# Substitutions in a minibinder against a TetR family regulator

The target is a TetR family transcriptional regulator from Actinomycetota.

Target sequence: MSRDVDERILAAAYELLAERGIGGLTVEAVAERAGVAKTTIYRRYRNSADLATAAIAHFDVDVDAAEQHEDLRDALLAFLIAFGSKLETVGLDVLGTMLVERDDSDALRLHRERVVEPHRERMDVIVRAAQERGQVRADFDGLLALELLVGSFFARHVAGRPMPVEEWARQAVDLLWRGMAP

Starting binder: SELRRRLDKEYEEVRKELFDLADRIAEENPDLTDEEVDRLNQRAAAFVILFHMYLNFEEMAAQ

Predicted complex (target, then binder):
């Protein structure tokens, strides 16, 4: 059974990712830490970036154990805390690669088609349910809310705010929520 | 949960597509340096990570 080997590889990758960020992660370093041959890793993962995404998904315990939230506000807060914590682990340089993409890049086009558009459709369902429950106003754009909240971490980083991620998330959601409330 | 299984399936499909794109670009541009190929792969990972976060929120917010 190869699950023990898989777990060692992913755990080593996650530890190294937290230490060095995605740009500093190498298959060589993971192999050494996990006590496996590089060929064992390459049989399963294309490269260190692929391995990083697998390790992050595997150890994202907040999502795996996350309570479903009855209130959209609570879901937004939980998400923003998790998002900000992940940025501290992965490194802000990951998001920087997306900011420098030209508008016509193939990666950005694929992201819009396969990620953004389906997400918008599912968010529409979520927001309408929240509106029917009286939690948010009828004309509010839920995708815009997420864009503002996610974007706030870039401004926080650039400004050098010493506020902890959880405190920042609470204040950002509180500020936004007064504009979202019925 | 059934929602989690559907989200995991969609995640893996899109992850595959993003890394397939990076591989195709590298194959079509053999003059790229190792550093440039690394940046292509890191770029793909950035989109995958953001997508995973969006799916996590959808699961958290679902009734």
């Amino acid at each position: 059974m190869s699950r023990d080997v898989d777990e060692r590889i992913l755990a080593a990758a996650y530890e190294l990712l937290a230490e060095r960020g995605i740009g500093g992660l190498t298959v060589e370093a993971v192999a050494e830490r996990a006590g496996v041959a590089k060929t064992t890793i390459y049989r399963r993962y294309r490269n260190s970036a692929d391995l990083a995404t697998a390790a992050i998904a595997h150890f994202d315990v907040d999502v795996d154990a996350a309570e479903q939230h009855e209130d959209l506000r609570d879901a937004l807060l939980a998400f923003l805390i998790a998002f900000g914590s992940k940025l501290e682990t992965v490194g802000l340089d990951v998001l920087g690669t997306m900011l420098v993409e030209r508008d016509d890049s193939d990666a950005l086009r694929l992201h819009r088609e396969r990620v953004v558009e389906p997400h918008r459709e599912r968010m529409d369902v979520i927001v309408r349910a929240a509106q029917e429950r009286g939690q948010v106003r009828a004309d509010f754009d839920g995708l815009l809310a997420l864009e503002l909240l996610v974007g706030s971490f870039f401004a926080r980083h650039v400004a050098g705010r010493p506020m902890p991620v959880e405190e920042w998330a609470r204040q950002a959601v509180d500020l936004l929520w007064r504009g979202m409330a019925p | 949960s059934e929602l989690r299984r559907r989200l995991d399936k969609e995640y893996e499909e899109v992850r595959k597509e993003l890394f397939d794109l990076a591989d195709r670009i590298a194959e079509e541009n053999p003059d790229l340096t190792d550093e440039e190929v690394d940046r292509l792969n890191q770029r793909a990972a950035a989109f995958v990570i953001l997508f995973h976060m969006y799916l996590n929120f959808e699961e958290m917010a679902a009734q």

Nothing was tested at the bench: all structures and binding effects here are computed predictions.

## Design 1: Q42L and E58L

Binder Q42 only grazed the target, while E58 formed a hydrogen bond to target H119 and a salt bridge with R122. The calculation favored the pair, which became the parent. L42 rested against target I22, and L58 stayed against H119 and R122. Nonpolar contact may have outweighed the lost polar bonds.

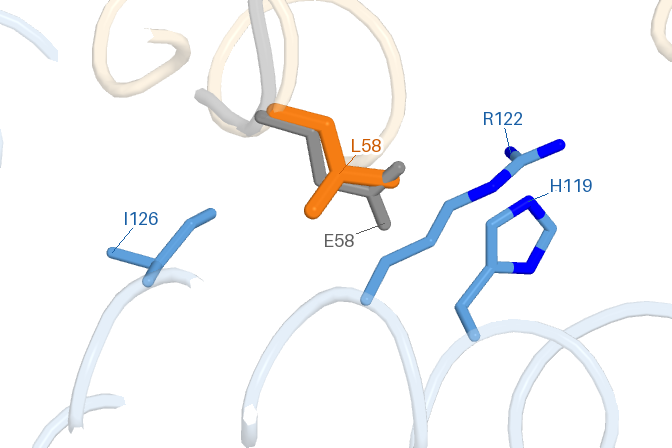
E58L beside target H119, R122 and I126, with the old side chain gray, the new one orange and target residues blue. Only one of the repeated predictions is pictured each time, with dashes for its possible hydrogen bonds; some don't hold up in repeat predictions, and the text doesn't count them.

## Design 2: D20E, H52F and L55I

Binder D20 paired with target R46, H52 lay against I56 and A57, and L55 against H119. This design scored far below the parent. F52 reached further across the target, but E20 lost the salt bridge and I55 drew away from H119, suggesting that side-chain length and branching mattered.

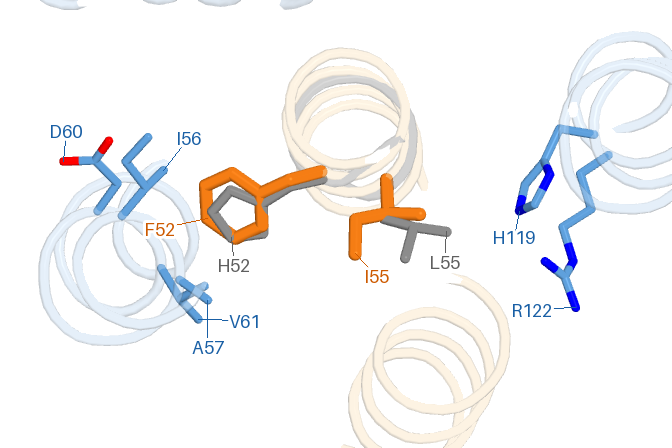
H52F and L55I with target I56, A57, D60, V61 and H119.

## Design 3: L18F, L58F and A61V

Binder L18 touched target L110, L58 touched H119 and R122, and A61 touched I126. Predicted to bind more tightly, this design became the parent. F18 added target H111, F58 extended to M123 and I126, and V61 kept I126. The larger side chains probably filled available space, though their contributions were not separated.

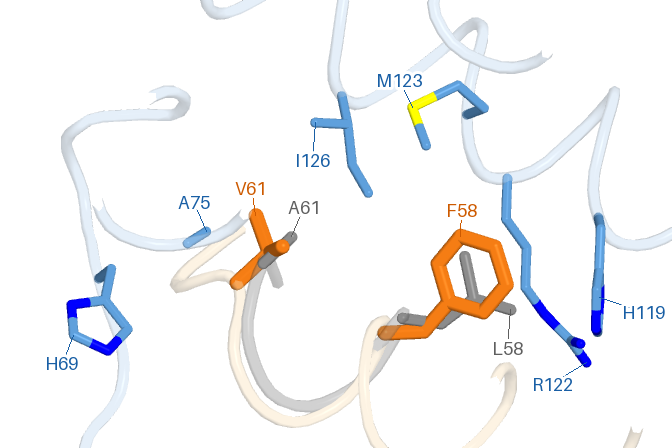
L58F and A61V with target H119, R122, M123 and I126.

## Design 4: E10N, E13D and V14Y

Binder E10 and E13 formed salt bridges with target R122 and R114, respectively, and V14 leaned on R114. The substitutions were predicted to weaken binding sharply. Y14 added target V115, but neutral N10 and shorter D13 had no lasting partners, so lost charge pairing was a likely cost.

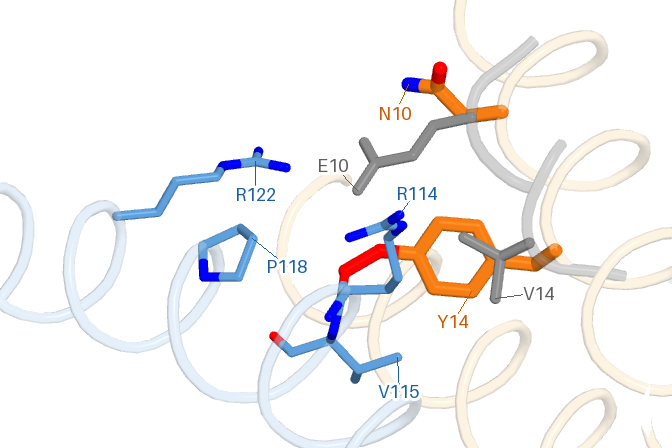
V14Y and E10N near target R114, V115 and R122.

## Design 5: R6E, L42W and M53F

Binder R6 had no consistent contact, L42 touched target I22, and M53 lay against F83 and K86. The combination scored above the parent and replaced it. W42 spread over target I22, L25, S48, A49 and A52, F53 kept the same neighbors, and E6 only brushed R122. The broad tryptophan ring offered the most visible explanation, although it was not tried alone.

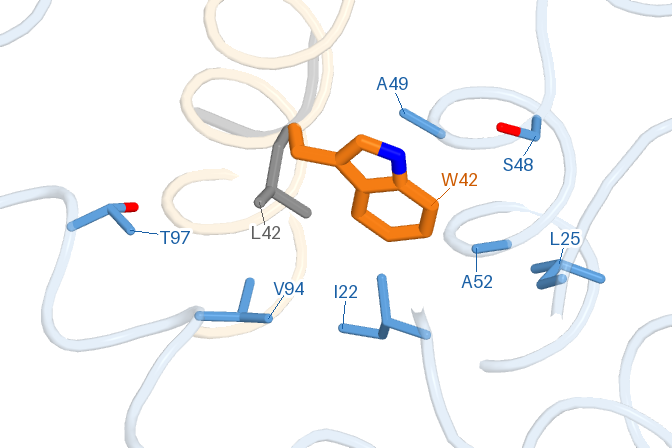
L42W among target I22, L25, S48, A49 and A52.

## Design 6: R43V, F51H and N56D

Binder R43 contacted target T97 and V100 and paired with E101; F51 touched V115 and H119; N56 grazed K86. Predicted binding was essentially unchanged, and the parent stayed. V43 lost the salt bridge but kept target T97 and E101, H51 kept V115, and D56 sat near the like-charged D60. New binder contacts with target V94 and L110 may have compensated.

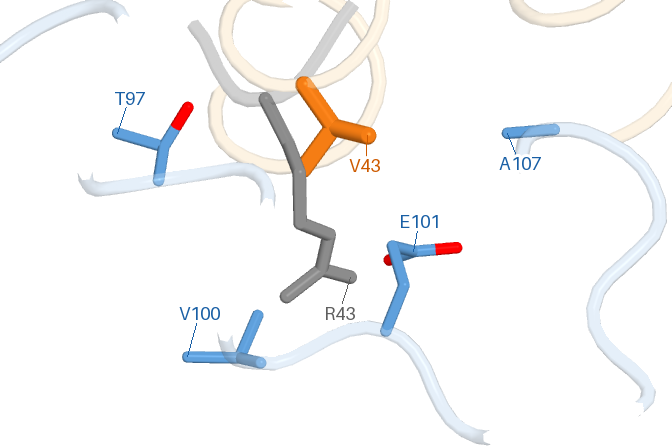
R43V with target T97, V100 and E101.

## Design 7: E13M, L21I and E59I

Binder E13 paired with target R114, L21 touched D106 and A107, and E59 made a backbone hydrogen bond with Q68. The calculation disfavored this set. M13 lost its partner, I21 traded target A107 for L110, and I59 lost the bond to Q68. The polar interactions apparently went without a useful replacement.

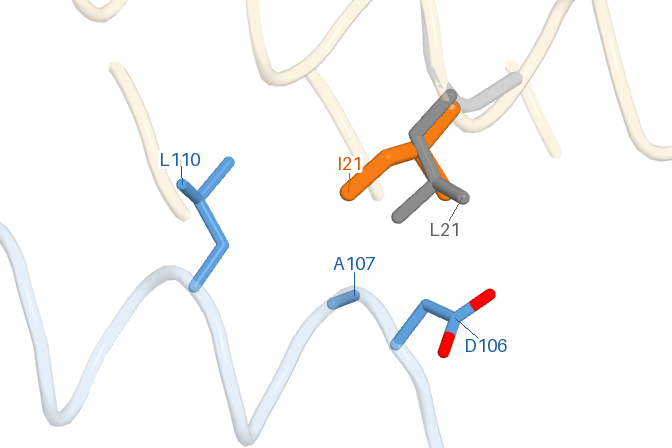
L21I with target D106, A107 and L110.

## Design 8: W42Q, F47L and M60A

Binder W42 covered the target's I22 patch, F47 lay among M98, E101, A107, L108 and H111, and M60 touched A78 and F79. The design was predicted to bind more weakly. Q42 only skimmed the surface, L47 retained just target M98 and H111, and A60 kept only its backbone bond to H69. Each smaller side chain buried less surface, plausibly explaining the decline.

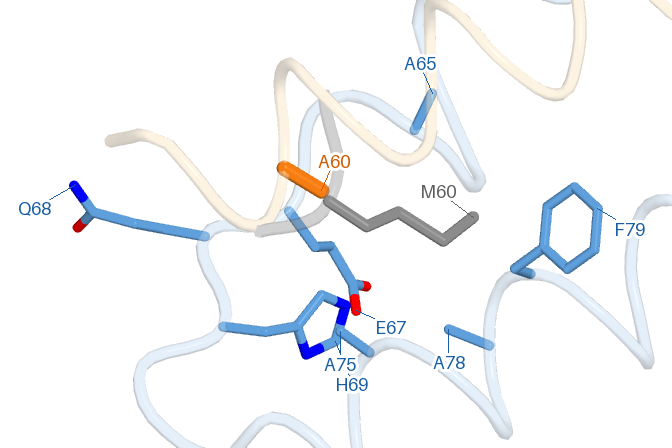
M60A near target H69, A78 and F79.

## Design 9: W42Q, R43V and M60K

Binder W42 and R43 met the target around I22 and E101, respectively, and M60 rested on A78 and F79. The calculation strongly disfavored these substitutions. Q42 again made little contact, V43 lost its salt bridge, and K60 turned toward target D64. Since design 6 tolerated R43V, the vacated hydrophobic patches were the likelier cause.

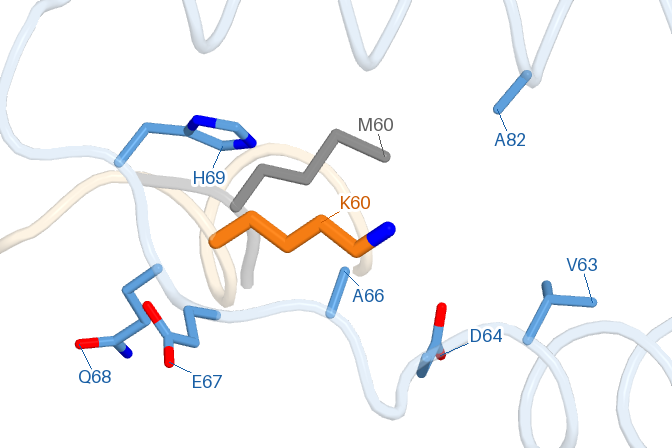
M60K near target D64, A66 and H69.

## Design 10: F51H and N56D

Binder F51 touched target V115 and H119, while N56 lay at the edge of K86. This design scored level with the parent, which was retained. H51 lost target H119, and D56 paired with K86 but approached D60, so attraction and repulsion may have canceled. Design 6 differed only by R43V, suggesting that binder R43 contributed little.

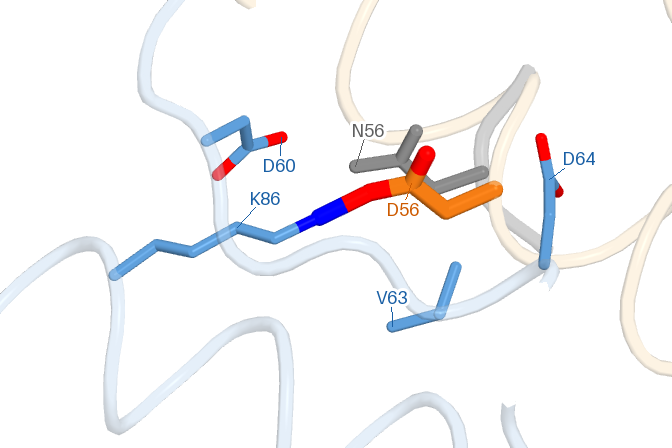
N56D with target D60, V63 and K86.

## Design 11: D20E and H52I

Binder D20 paired with target R46, while H52 touched I56 and A57 and hydrogen-bonded to D60. Predicted binding weakened greatly. E20 again lost the salt bridge, and I52 touched target A57 and V61 but could not replace the hydrogen bond. Binder Y11 and R15 also lost bonds to the target backbone, hinting at a wider shift.

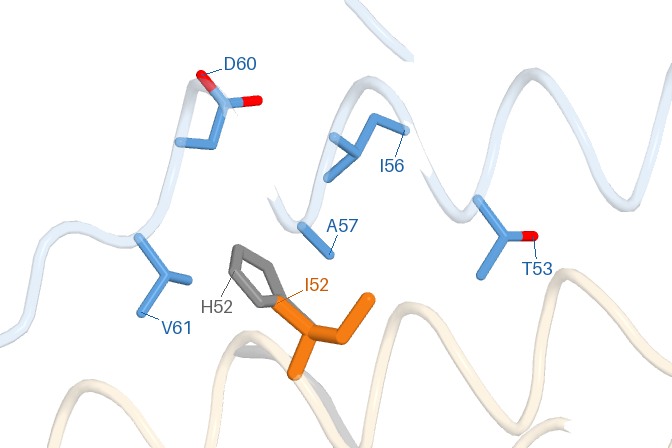
H52I with target I56, A57, D60 and V61.

## Design 12: N41D, W42E and Q63N

Binder N41 touched target N47, W42 covered the I22 patch, and Q63 brushed Q68 and E70. The result scored below the parent. D41 gained a hydrogen bond to target N47 and N63 remained peripheral, but E42 made only glancing contact. A carboxylate was probably a poor fit for this largely nonpolar patch.

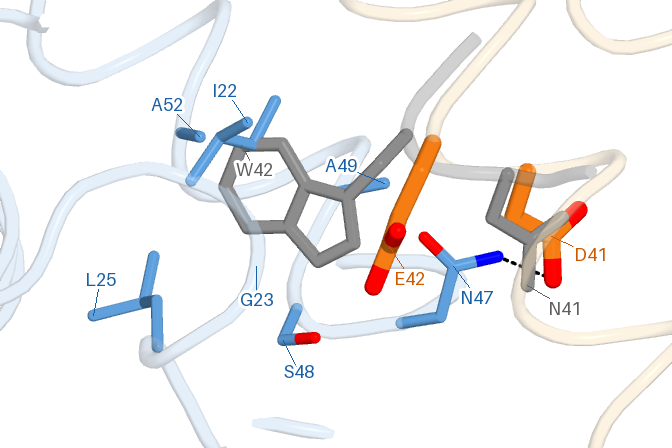
W42E and N41D with target I22, L25, N47 and A49.

## Design 13: E17D, D20E and D23W

Binder E17 paired with target R114 and touched L110, while D20 and D23 both paired with R46. These substitutions were predicted to weaken binding. D17 kept its salt bridge, but neither E20 nor W23 engaged target R46 well, and binder F19 lost its backbone bond to it. Dismantling that network likely contributed.

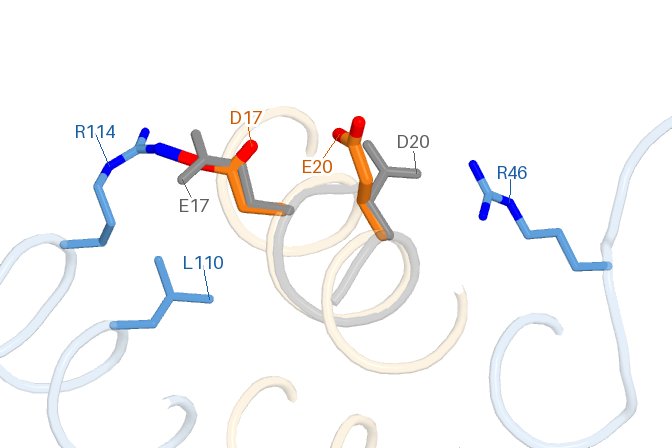
E17D and D20E with target R46, L110 and R114.

## Design 14: V14A, A45K and F47E

Binder V14 touched target R114, A45 faced A49, and F47 occupied the site around M98 and L108. The design fell far below the parent in the calculation. A14 lost contact, and E47 hydrogen-bonded to target H111 but left A107 and L108. K45 reached target I22 and T53, perhaps crowding binder W42, which lost A49 and A52.

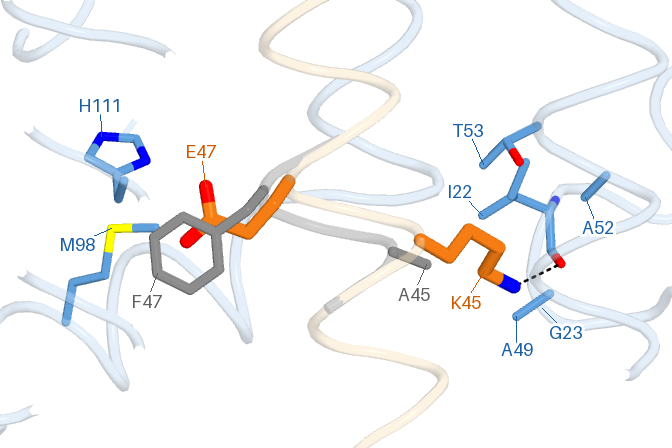
F47E and A45K with target I22, A49, T53, M98 and H111.

## Design 15: E17Y and F47E

Binder E17 formed a salt bridge with target R114, and F47 sat between M98, L108 and H111. Weaker binding was predicted. Y17 lay against target L110 and R114 without charge pairing, and binder E13 also lost its bridge. E47 again bonded to target H111, seemingly too little to replace an aromatic ring.

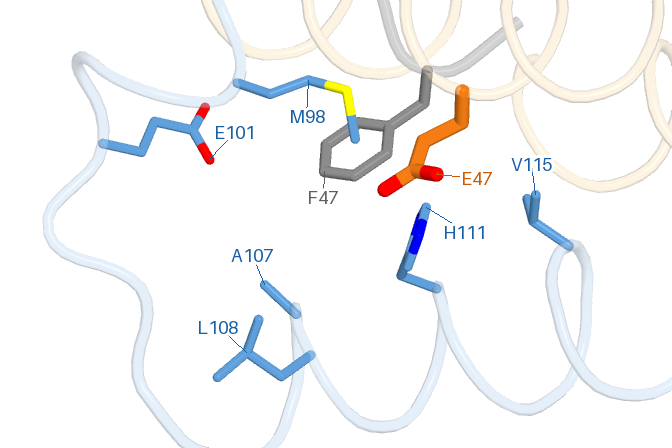
F47E with target M98, A107, L108 and H111.

## Design 16: V14I, A45G and N56Q

Binder V14 touched target R114, A45 touched A49, and N56 grazed K86. This combination was disfavored by the calculation. I14 kept target R114 and Q56 gained hydrogen bonds to D60 and K86, while G45 lost A49. The contacts did not clearly explain the decline, though glycine can destabilize a helix.

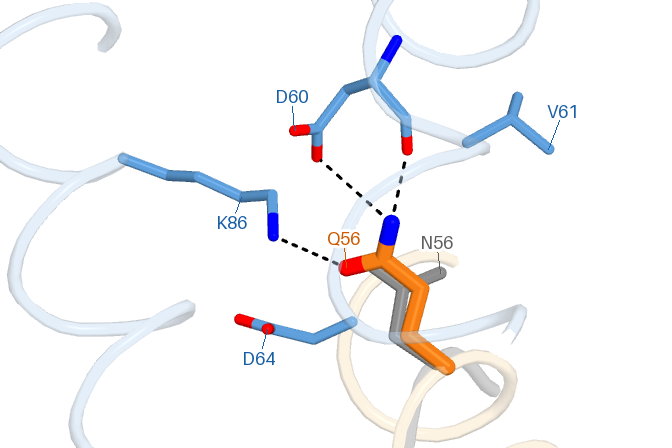
N56Q with target D60 and K86.

## Design 17: R15Q, F18Y and F51H

Binder R15 paired with target D50, hydrogen-bonded to T53 and touched A54. F18 lay against target A107, L110 and H111, and F51 against V115 and H119. The design scored below the parent. Y18 added hydrogen bonding and H51 kept target V115, but Q15 retained only a hydrogen bond to D50. With F51H tolerated earlier, the lost arginine network was a plausible cause.

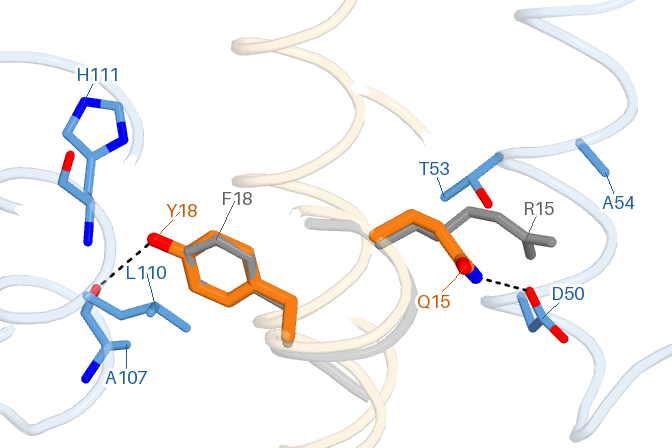
F18Y and R15Q with target D50, T53, A107, L110 and H111.

## Design 18: H52Q, M60F and Q63N

Binder H52 touched target I56 and A57 and bonded to D60, M60 touched A78 and F79, and Q63 brushed Q68 and E70. The calculation predicted weaker binding. Q52 kept the bond but lost target I56, N63 lost contact, and F60 added A66, A75 and A82. Broader contact at binder position 60 was not enough, for reasons the contacts left unclear.

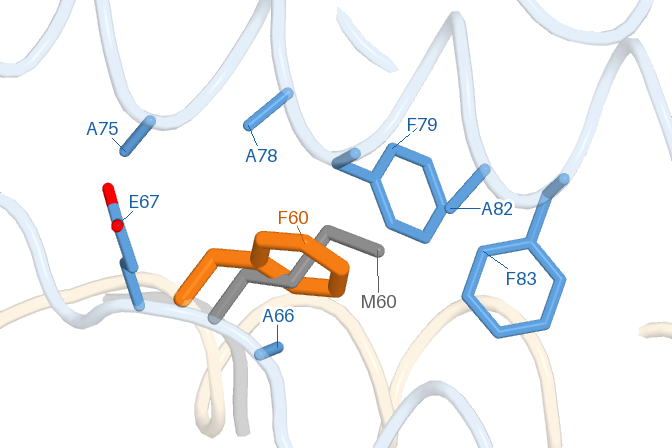
M60F with target A66, A75, A78, F79 and A82.

## The final design

Design 5 was the best overall and scored far above the start, with a confidently predicted interface. It carried R6E, L18F, Q42W, M53F, E58F and A61V.

Final binder: SELRRELDKEYEEVRKEFFDLADRIAEENPDLTDEEVDRLNWRAAAFVILFHFYLNFFEMVAQ

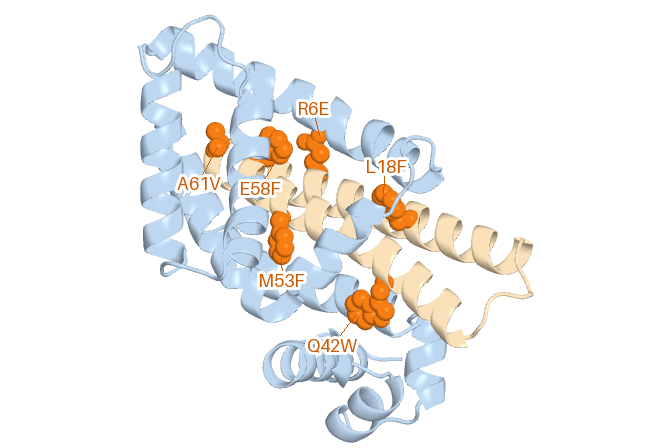
The final complex, with the target pale blue, the binder pale orange and side chains that differ from the start as orange spheres.

## What the predictions favor against this target

The predictions favored large hydrophobic side chains on the binder's second helix: W42 over target I22 and L25, F47 between M98 and H111, and F58 along H119 to I126. Binder F53, F57, M60 and V61 extended this surface, and F18 on the first helix covered target L110 and H111.

The first helix also supplied charge pairing: binder E10 with target R122, E13 and E17 with R114, R15 with D50, and D20 and D23 with R46. Binder positions 43, 51 and 56 appeared more tolerant.

The predictions argued against polar replacements for binder W42 or F47, lengthening D20, replacing H52 or M60, and putting lysine or glycine at A45. Since substitutions always came in groups, these preferences remain inferences.